A helical surface that mixes exposed hydrophobic side chains with acidic ones poses a chemical problem: a binder has to cover the greasy patches without stranding a charge away from water or a polar partner. Here that surface belonged to a PUL domain-containing protein from fabids, possibly a single domain of it, and the binder was a nanobody. The structures and binding effects described here, however plausible, were all computed rather than measured.

Target sequence: MQDYAVLLIEKKDQEDQSQVLSAALVIVEEEILEVDSEFHVLVAIGSLMLDGLVRKIALDLDVEDIAKAAKASKDAKIAEVGVDIELLTKQS

Starting nanobody: QVQLVETGGGLVQPGGSLRLSCTASGFIGGYDFLTWYRQAPGKQRELVAVIYYKGTGGNYTDSVRGRFTISRDNTKNMVYLQMNSLKPEDTAVYYCNVAGRPSWGQGTQVTVSS

Here is the predicted structure of the unmutated complex.
């Protein structure tokens, strides 16, 4: 799980980044993750969303719901990454 | 718990360069992700660049890609943002932080004006 999150961050090809984003969103939504794994996947999602086209795809895939759930986490690191993802949804 | 202090801001002309520094006063080896943010007057804070300490480089928002470079020197507990080809729209207070940390430094002002 942590190795996959590292690979997500290192993807540079825009097509690969979009596919990696979609996979990361599915993982966060559908899998029961340990806190450190969830944190790393969320940071990877945020890093990918720095790209405006990837961010638009994330918005089309309802990343706002993921940010809301992360912000509600009892884990402070996850909650703050949720704030970052929410900020990204509002960046042009 | 790490404390981060931003320095290196200033007034520059368009096309100029600045190097921002983020100095850590605690152990940063346990923080995997360091991010530069910026906030212009009347605007929301935005993420600018992210560096993962095990990765091969940084990620950047579209508006700065190719002009800014994030880097990290763990032996000095430093993170840098090299800013080249500065534009008036880069004018903001710049902050560094570790991913997942809720507290913020005072930032460093960058002003790009003719």
């Amino acid at each position: 799980m942590q190795d996959y999150a590292v690979l997500l961050i290192e993807k540079k090809d825009q097509e690969d980044q979009s596919q990696v984003l979609s996979a990361a969103l599915v993982i966060v939504e559908e899998e029961i993750l340990e806190v450190d794994s969830e944190f790393h996947v969320l940071v990877a999602i945020g890093s990918l969303m720095l790209d405006g086209l990837v961010r638009k795809i994330a918005l089309d895939l309802d990343v706002e719901d993921i940010a809301k759930a992360a912000k509600a986490s009892k884990d402070a690191k996850i909650a703050e990454v949720g704030v970052d993802i929410e900020l990204l949804t509002k960046q042009s | 718990q790490v404390q981060l202090v931003e320095t290196g801001g200033g007034l520059v002309q368009p096309g100029g360069s600045l190097r921002l520094s983020c100095t850590a006063s605690g152990f940063i080896g346990g923080y995997d992700f360091l991010t530069w943010y910026r906030q212009a007057p009347g605007k929301q804070r935005e993420l600018v660049a992210v560096i993962y300490y095990k990765g091969t480089g940084g990620n950047y928002t579209d508006s700065v890609r190719g002009r800014f470079t994030i880097s990290r020197d763990n032996t000095k507990n430093m993170v840098y943002l090299q800013m080249n080809s500065l534009k008036p729209e880069d004018t903001a207070v710049y902050y560094c932080n570790v991913a997942g940390r809720p507290s913020w430094g005072q930032g460093t002002q960058v002003t790009v004006s003719s």

Residues are numbered sequentially along each chain, not by an antibody scheme, and all mutations were in the binder. At the start, the binder's F33 (CDR1), V50 and Y52 (CDR2) and A99 (CDR3) covered a hydrophobic stretch that included the target's V6, I9, F39, V43 and L50. The framework also took part, with Y37 hydrogen-bonded to target D84 and R65 salt-bridged to target D51.

Round 1 combined F33N with G100D, and I'd call the pair a heavy loser for predicted binding. F33 had rested against target I9, H40 and V43, while G100 in CDR3 had grazed a patch containing target E80. The variant could not be placed reliably. Lost hydrophobic cover and repulsion between acids were both possible causes.

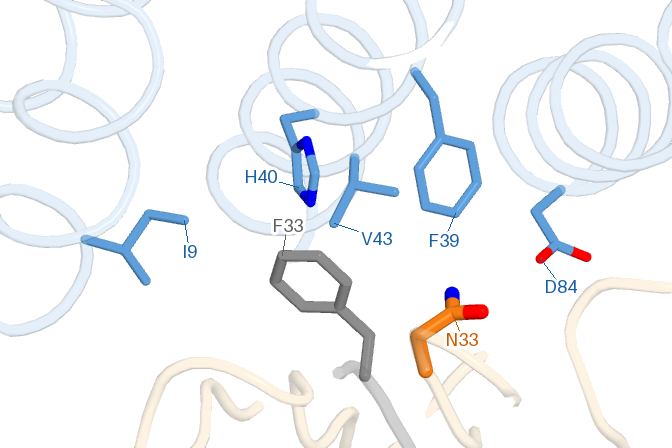
F33N near target I9, H40 and V43, with the old side chain in gray, the new one in orange and target residues in blue. The close-ups each come from a single predicted structure, whose polar contacts are dashed; the discussion ignores those that don't recur across predictions.

With V50W and T56K in round 2, computed binding came out far weaker than for the running best. In CDR2, V50 had touched target L50, while T56 had no lasting partner. No dependable bound structure emerged. Tryptophan may have been too large for the valine's space, though the lysine could also have contributed.

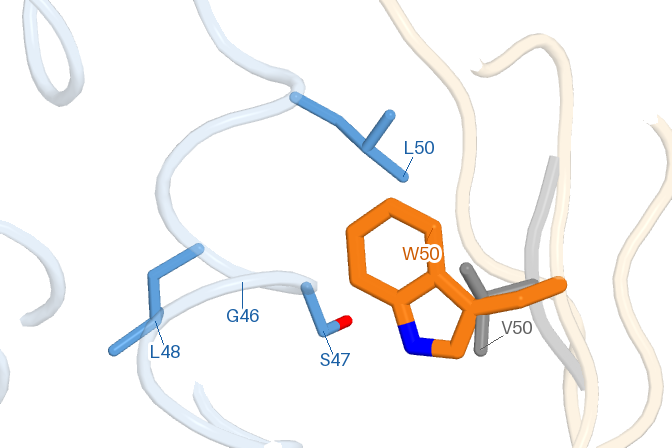
V50W, laid onto the earlier design's pose, near target S47, L48 and L50.

In round 3, Y52G and N59G greatly weakened predicted binding. These CDR2 mutations removed a ring that had lain against target V6 and I9 and an amide that had hydrogen-bonded to target K12 and S47. The binding position became uncertain, plausibly because glycine both gave up those contacts and loosened the loop.

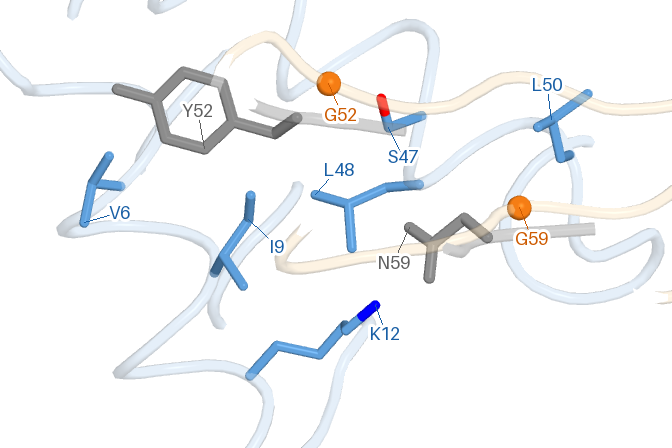
Y52G and N59G with target V6, I9, K12 and S47.

Round 4 brought G57R and G58Y, which I'd call a large loss for modelled binding. Both CDR2 glycines had brushed target K12, and the variant found no convincing fit. Arginine may have repelled that lysine, or the loop may have needed backbone angles that favor glycine.

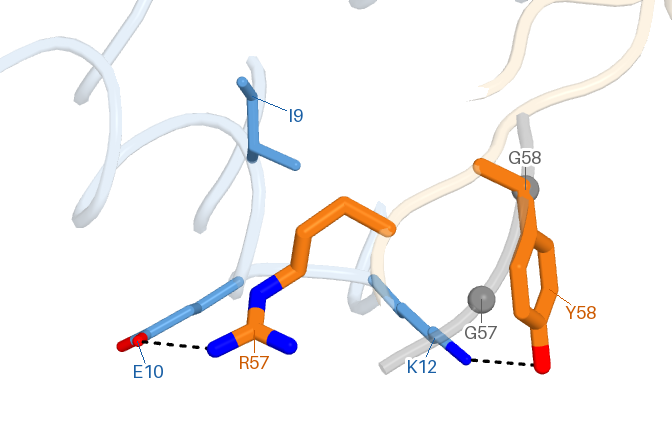
G57R and G58Y beside target I9, E10 and K12.

With D32Q alone in round 5, predicted binding came out much weaker than for the running best. D32 in CDR1 had hydrogen-bonded to target H40. Glutamine can form hydrogen bonds too, so the shorter reach or negative charge of aspartate may have mattered, but there was no trustworthy complex to inspect.

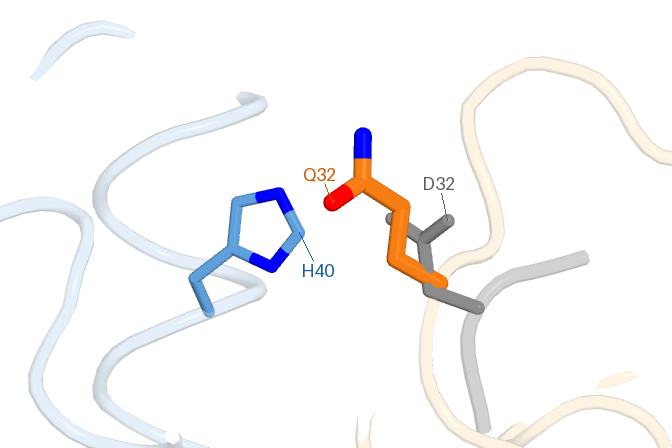
D32Q next to target H40.

In round 6, T56G and R101G had essentially no effect on predicted binding. Position 56 gained a glancing touch with target E10, and position 101 in CDR3 skimmed target E80 as either residue. Elsewhere, the binder's D32 gained target F39 and its N59 gained target L50 and the S47 backbone, while F33 lost target I9 and P102 lost target E80. These shifts may have cancelled out. The starting design remained the running best.

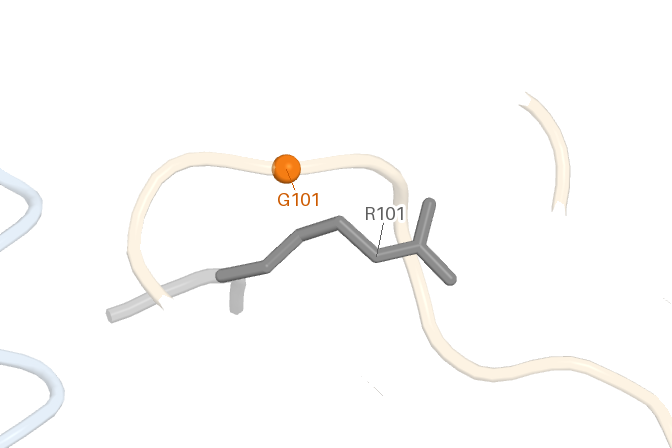
R101G, with no target residue close enough to be drawn.

Round 7 paired N59V with G100S, and I'd call that a loser for predicted binding by a wide margin. Valine could not reproduce the side-chain hydrogen bonding of N59, whose partners had been target K12 and S47. Serine added a side chain where G100 had lain near target F39 and V81. The pose was unresolved, and either mutation could have been responsible.

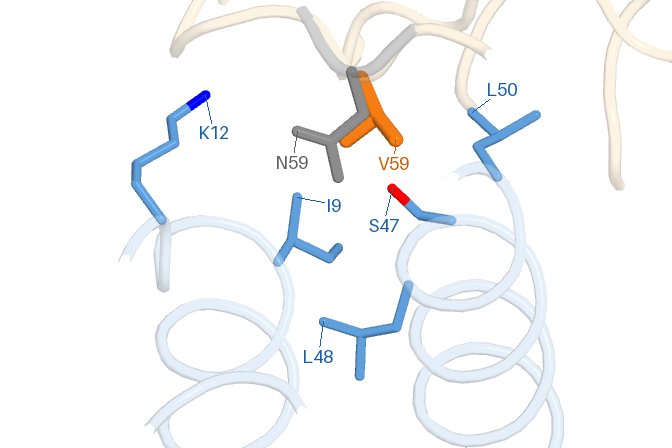
N59V, overlaid on the earlier design's pose, near target K12, S47 and L50.

With K54R and A99I in round 8, computed binding came out far below that of the running best. Position 54 in CDR2 had no stable partner before or after. I99 kept the alanine's contacts with target F39 and V43 and added V81, and the binder's N59 gained a hydrogen bond to the backbone of target S47. The contacts did not explain the loss, a reminder that touching more of a target need not help.

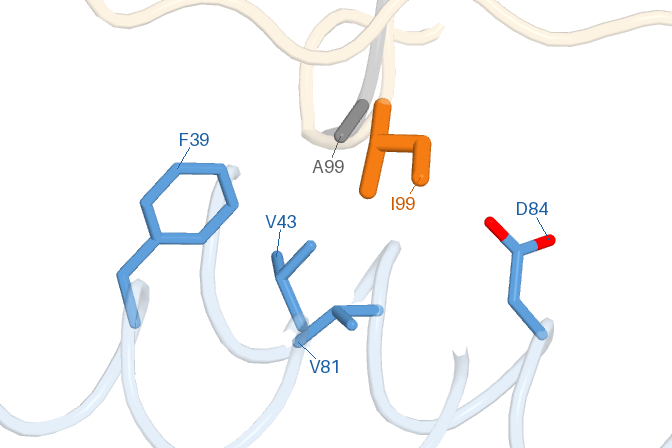
A99I among target F39, V43, V81 and D84.

In round 9, G55K sharply weakened predicted binding. G55 had made no persistent target contact, yet its replacement left the nanobody without a clear placement. The cause may have been indirect, such as a change in the shape of CDR2.

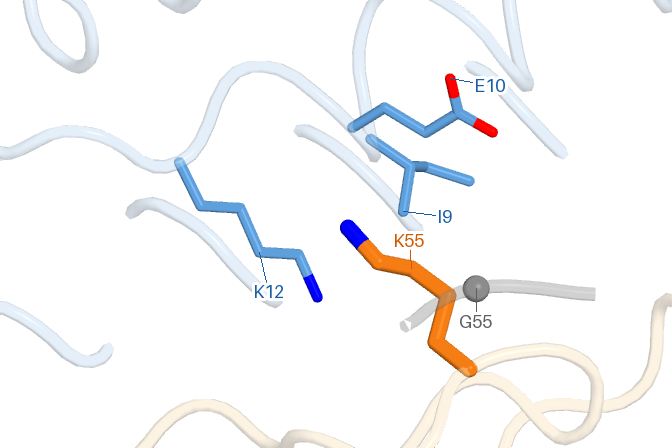
G55K with target I9, E10 and K12.

Round 10 tried T56H and N59T, which I'd call another big loser for modelled binding. T56 had held nothing firmly, but the shorter, branched threonine at 59 may have failed to reach target K12 and S47 as asparagine had. No reliable pose was available to check this.

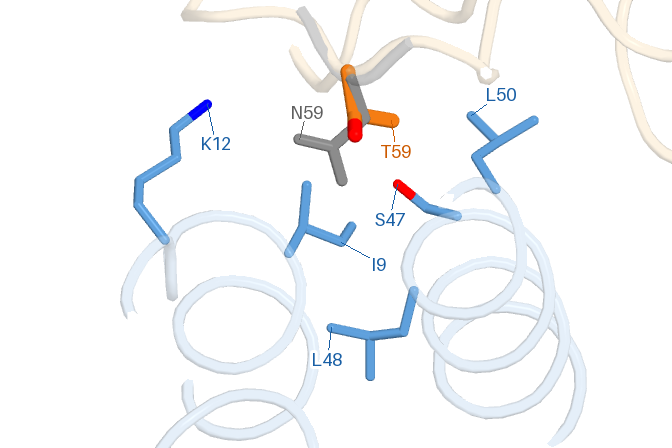
N59T, superimposed on the earlier design's pose, near target K12, S47 and L50.

With F33L and G100V in round 11, predicted binding came out far weaker than for the running best. Leucine kept position 33 hydrophobic, where the ring had met target I9, H40 and V43, and valine added bulk where glycine had skimmed target F39, E80 and V81. The new contacts could not be established, nor the two effects separated.

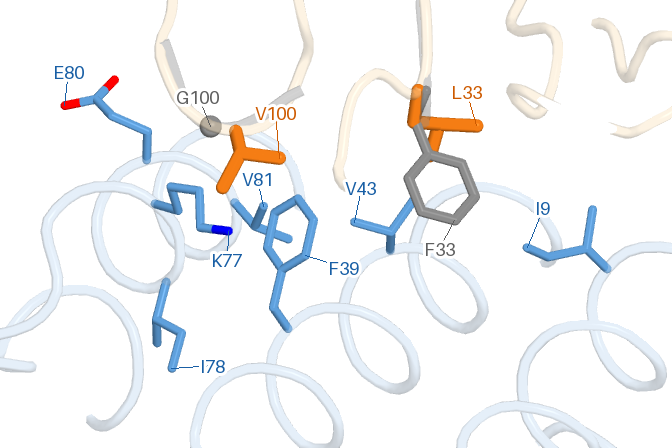
F33L and G100V, laid onto the earlier design's pose, near target I9, F39, V43, E80 and V81.

In round 12, G100M by itself severely weakened computed binding. Glycine had lightly touched target F39, A76, K77, E80 and V81, and methionine left no well-defined complex. Light contact with so many neighbors probably signalled a tight space with little room for a side chain.

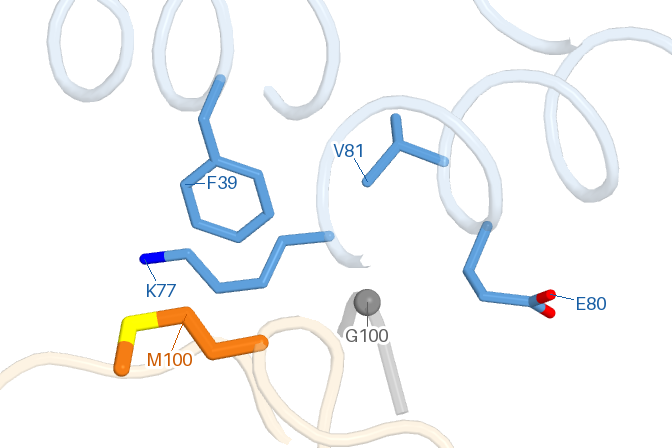
G100M, overlaid on the earlier design's pose, near target F39, K77, E80 and V81.

Round 13 introduced G30D and A99M, and I'd call the pair a big winner for predicted binding. Position 30 in CDR1 had no regular target contact either way. M99 lay against target V43 but lacked the alanine's contact with F39. Around it, the binder's Y31 reached target V6, F33 reached target S47, and N59 moved its hydrogen bond with that serine to the backbone. Flexible, unbranched methionine may have let the interface settle in a way that isoleucine could not, although neither was tested alone and D30 may have helped. Both mutations entered the running best.

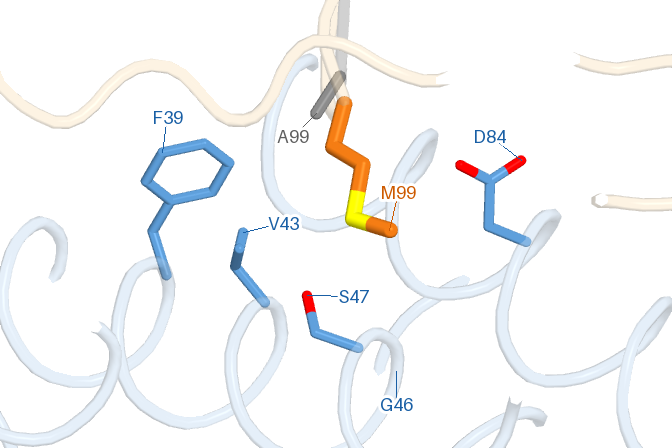
A99M among target F39, V43, S47 and D84.

With G100D added in round 14, modelled binding came out much weaker than for the new running best. The glycine's light contacts, including target F39 and E80, gave way to an uncertain pose. Unlike round 1, this isolated the aspartate. Since uncharged methionine had also fared badly here, crowding or lost backbone freedom seemed a better general explanation than charge.

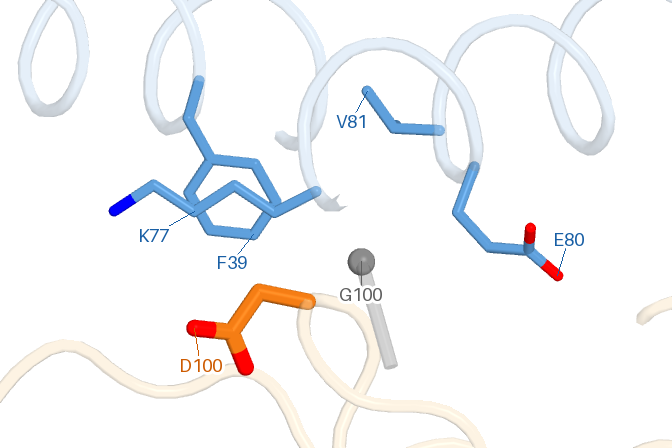
G100D near target F39, K77, E80 and V81.

In round 15, Y52N and N59A greatly weakened predicted binding. Y52 had by now only grazed target V6 and E10, and N52 held no consistent contact. A59 touched target L50 but gave up the hydrogen bond to the target's S47 backbone. The binder's Y31 gained target H40, while V50 lost target S47 and T61 lost target L50, suggesting a looser grip around CDR2. Neither mutation was kept.

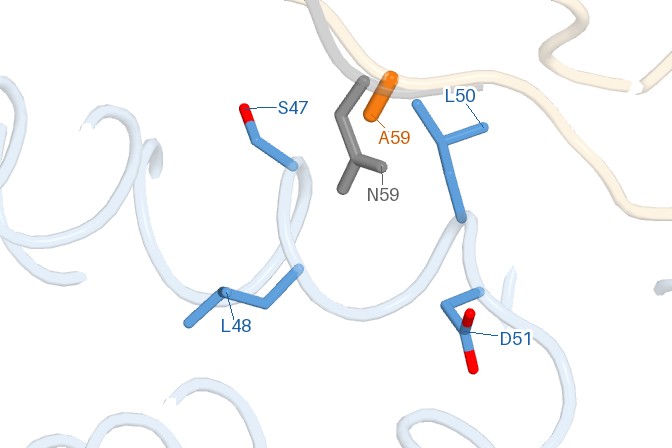
N59A beside target S47, L48, L50 and D51.

Round 16 tested F33L alone, and I'd call it a winner for predicted binding. Leucine kept the contacts with target V43 and S47 and gave up I9, while the binder's Y52 gained target A5 and V43 and Y31 gained target Q2. The smaller side chain may have let these tyrosines move closer. The result also cast suspicion on G100V in round 11, though the background had since changed. F33L was carried forward.

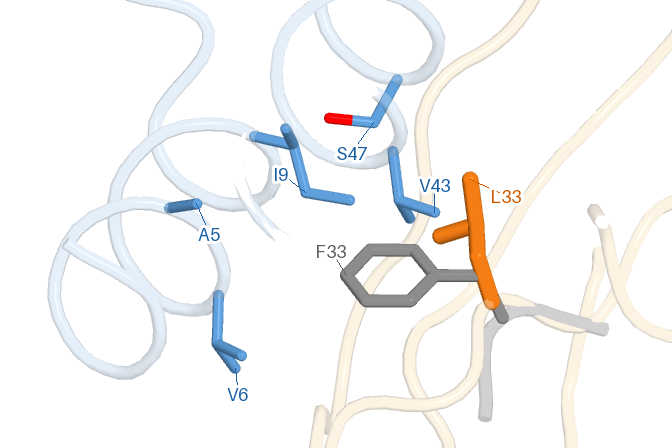
F33L with target A5, V6, I9, V43 and S47.

The best design overall carried G30D, F33L and A99M. Its interface was modelled with confidence, and it was predicted to bind far better than the start.

Final nanobody: QVQLVETGGGLVQPGGSLRLSCTASGFIGDYDLLTWYRQAPGKQRELVAVIYYKGTGGNYTDSVRGRFTISRDNTKNMVYLQMNSLKPEDTAVYYCNVMGRPSWGQGTQVTVSS

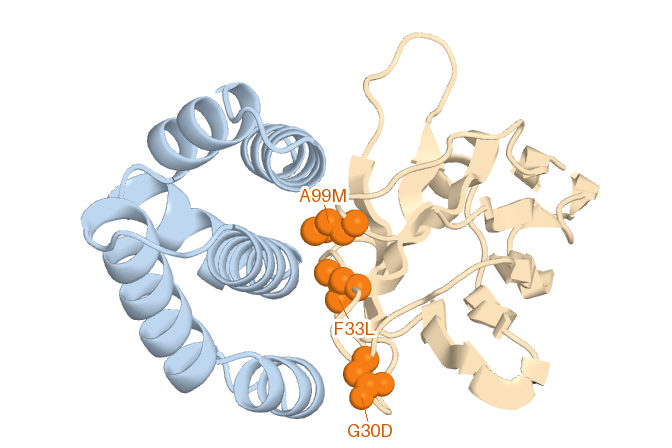
The whole final complex, with the target in pale blue, the binder in pale orange and side chains that differ from the start as orange spheres.

The predictions favored well-fitted hydrophobic cover around target V43: leucine over phenylalanine at binder position 33, tyrosine at 52, and methionine at 99, accompanied by D30. Polar contacts surrounded this core in the final model, with the binder's Y31 and K54 engaging target D3, T56 and G57 bonding to target E10, and N59 bonding to the backbone of target S47. The framework, which was never varied, supplied Y37 for target D84, L47 for target L87 and L88, and R65 for target D51.

The predictions also favored keeping aspartate at binder position 32 and glycine at 55 and 100, each supported by a single mutation. On the less direct evidence of paired mutations, they argued against tryptophan at 50, large side chains at 57 and 58, isoleucine at 99, and replacing Y52 or N59.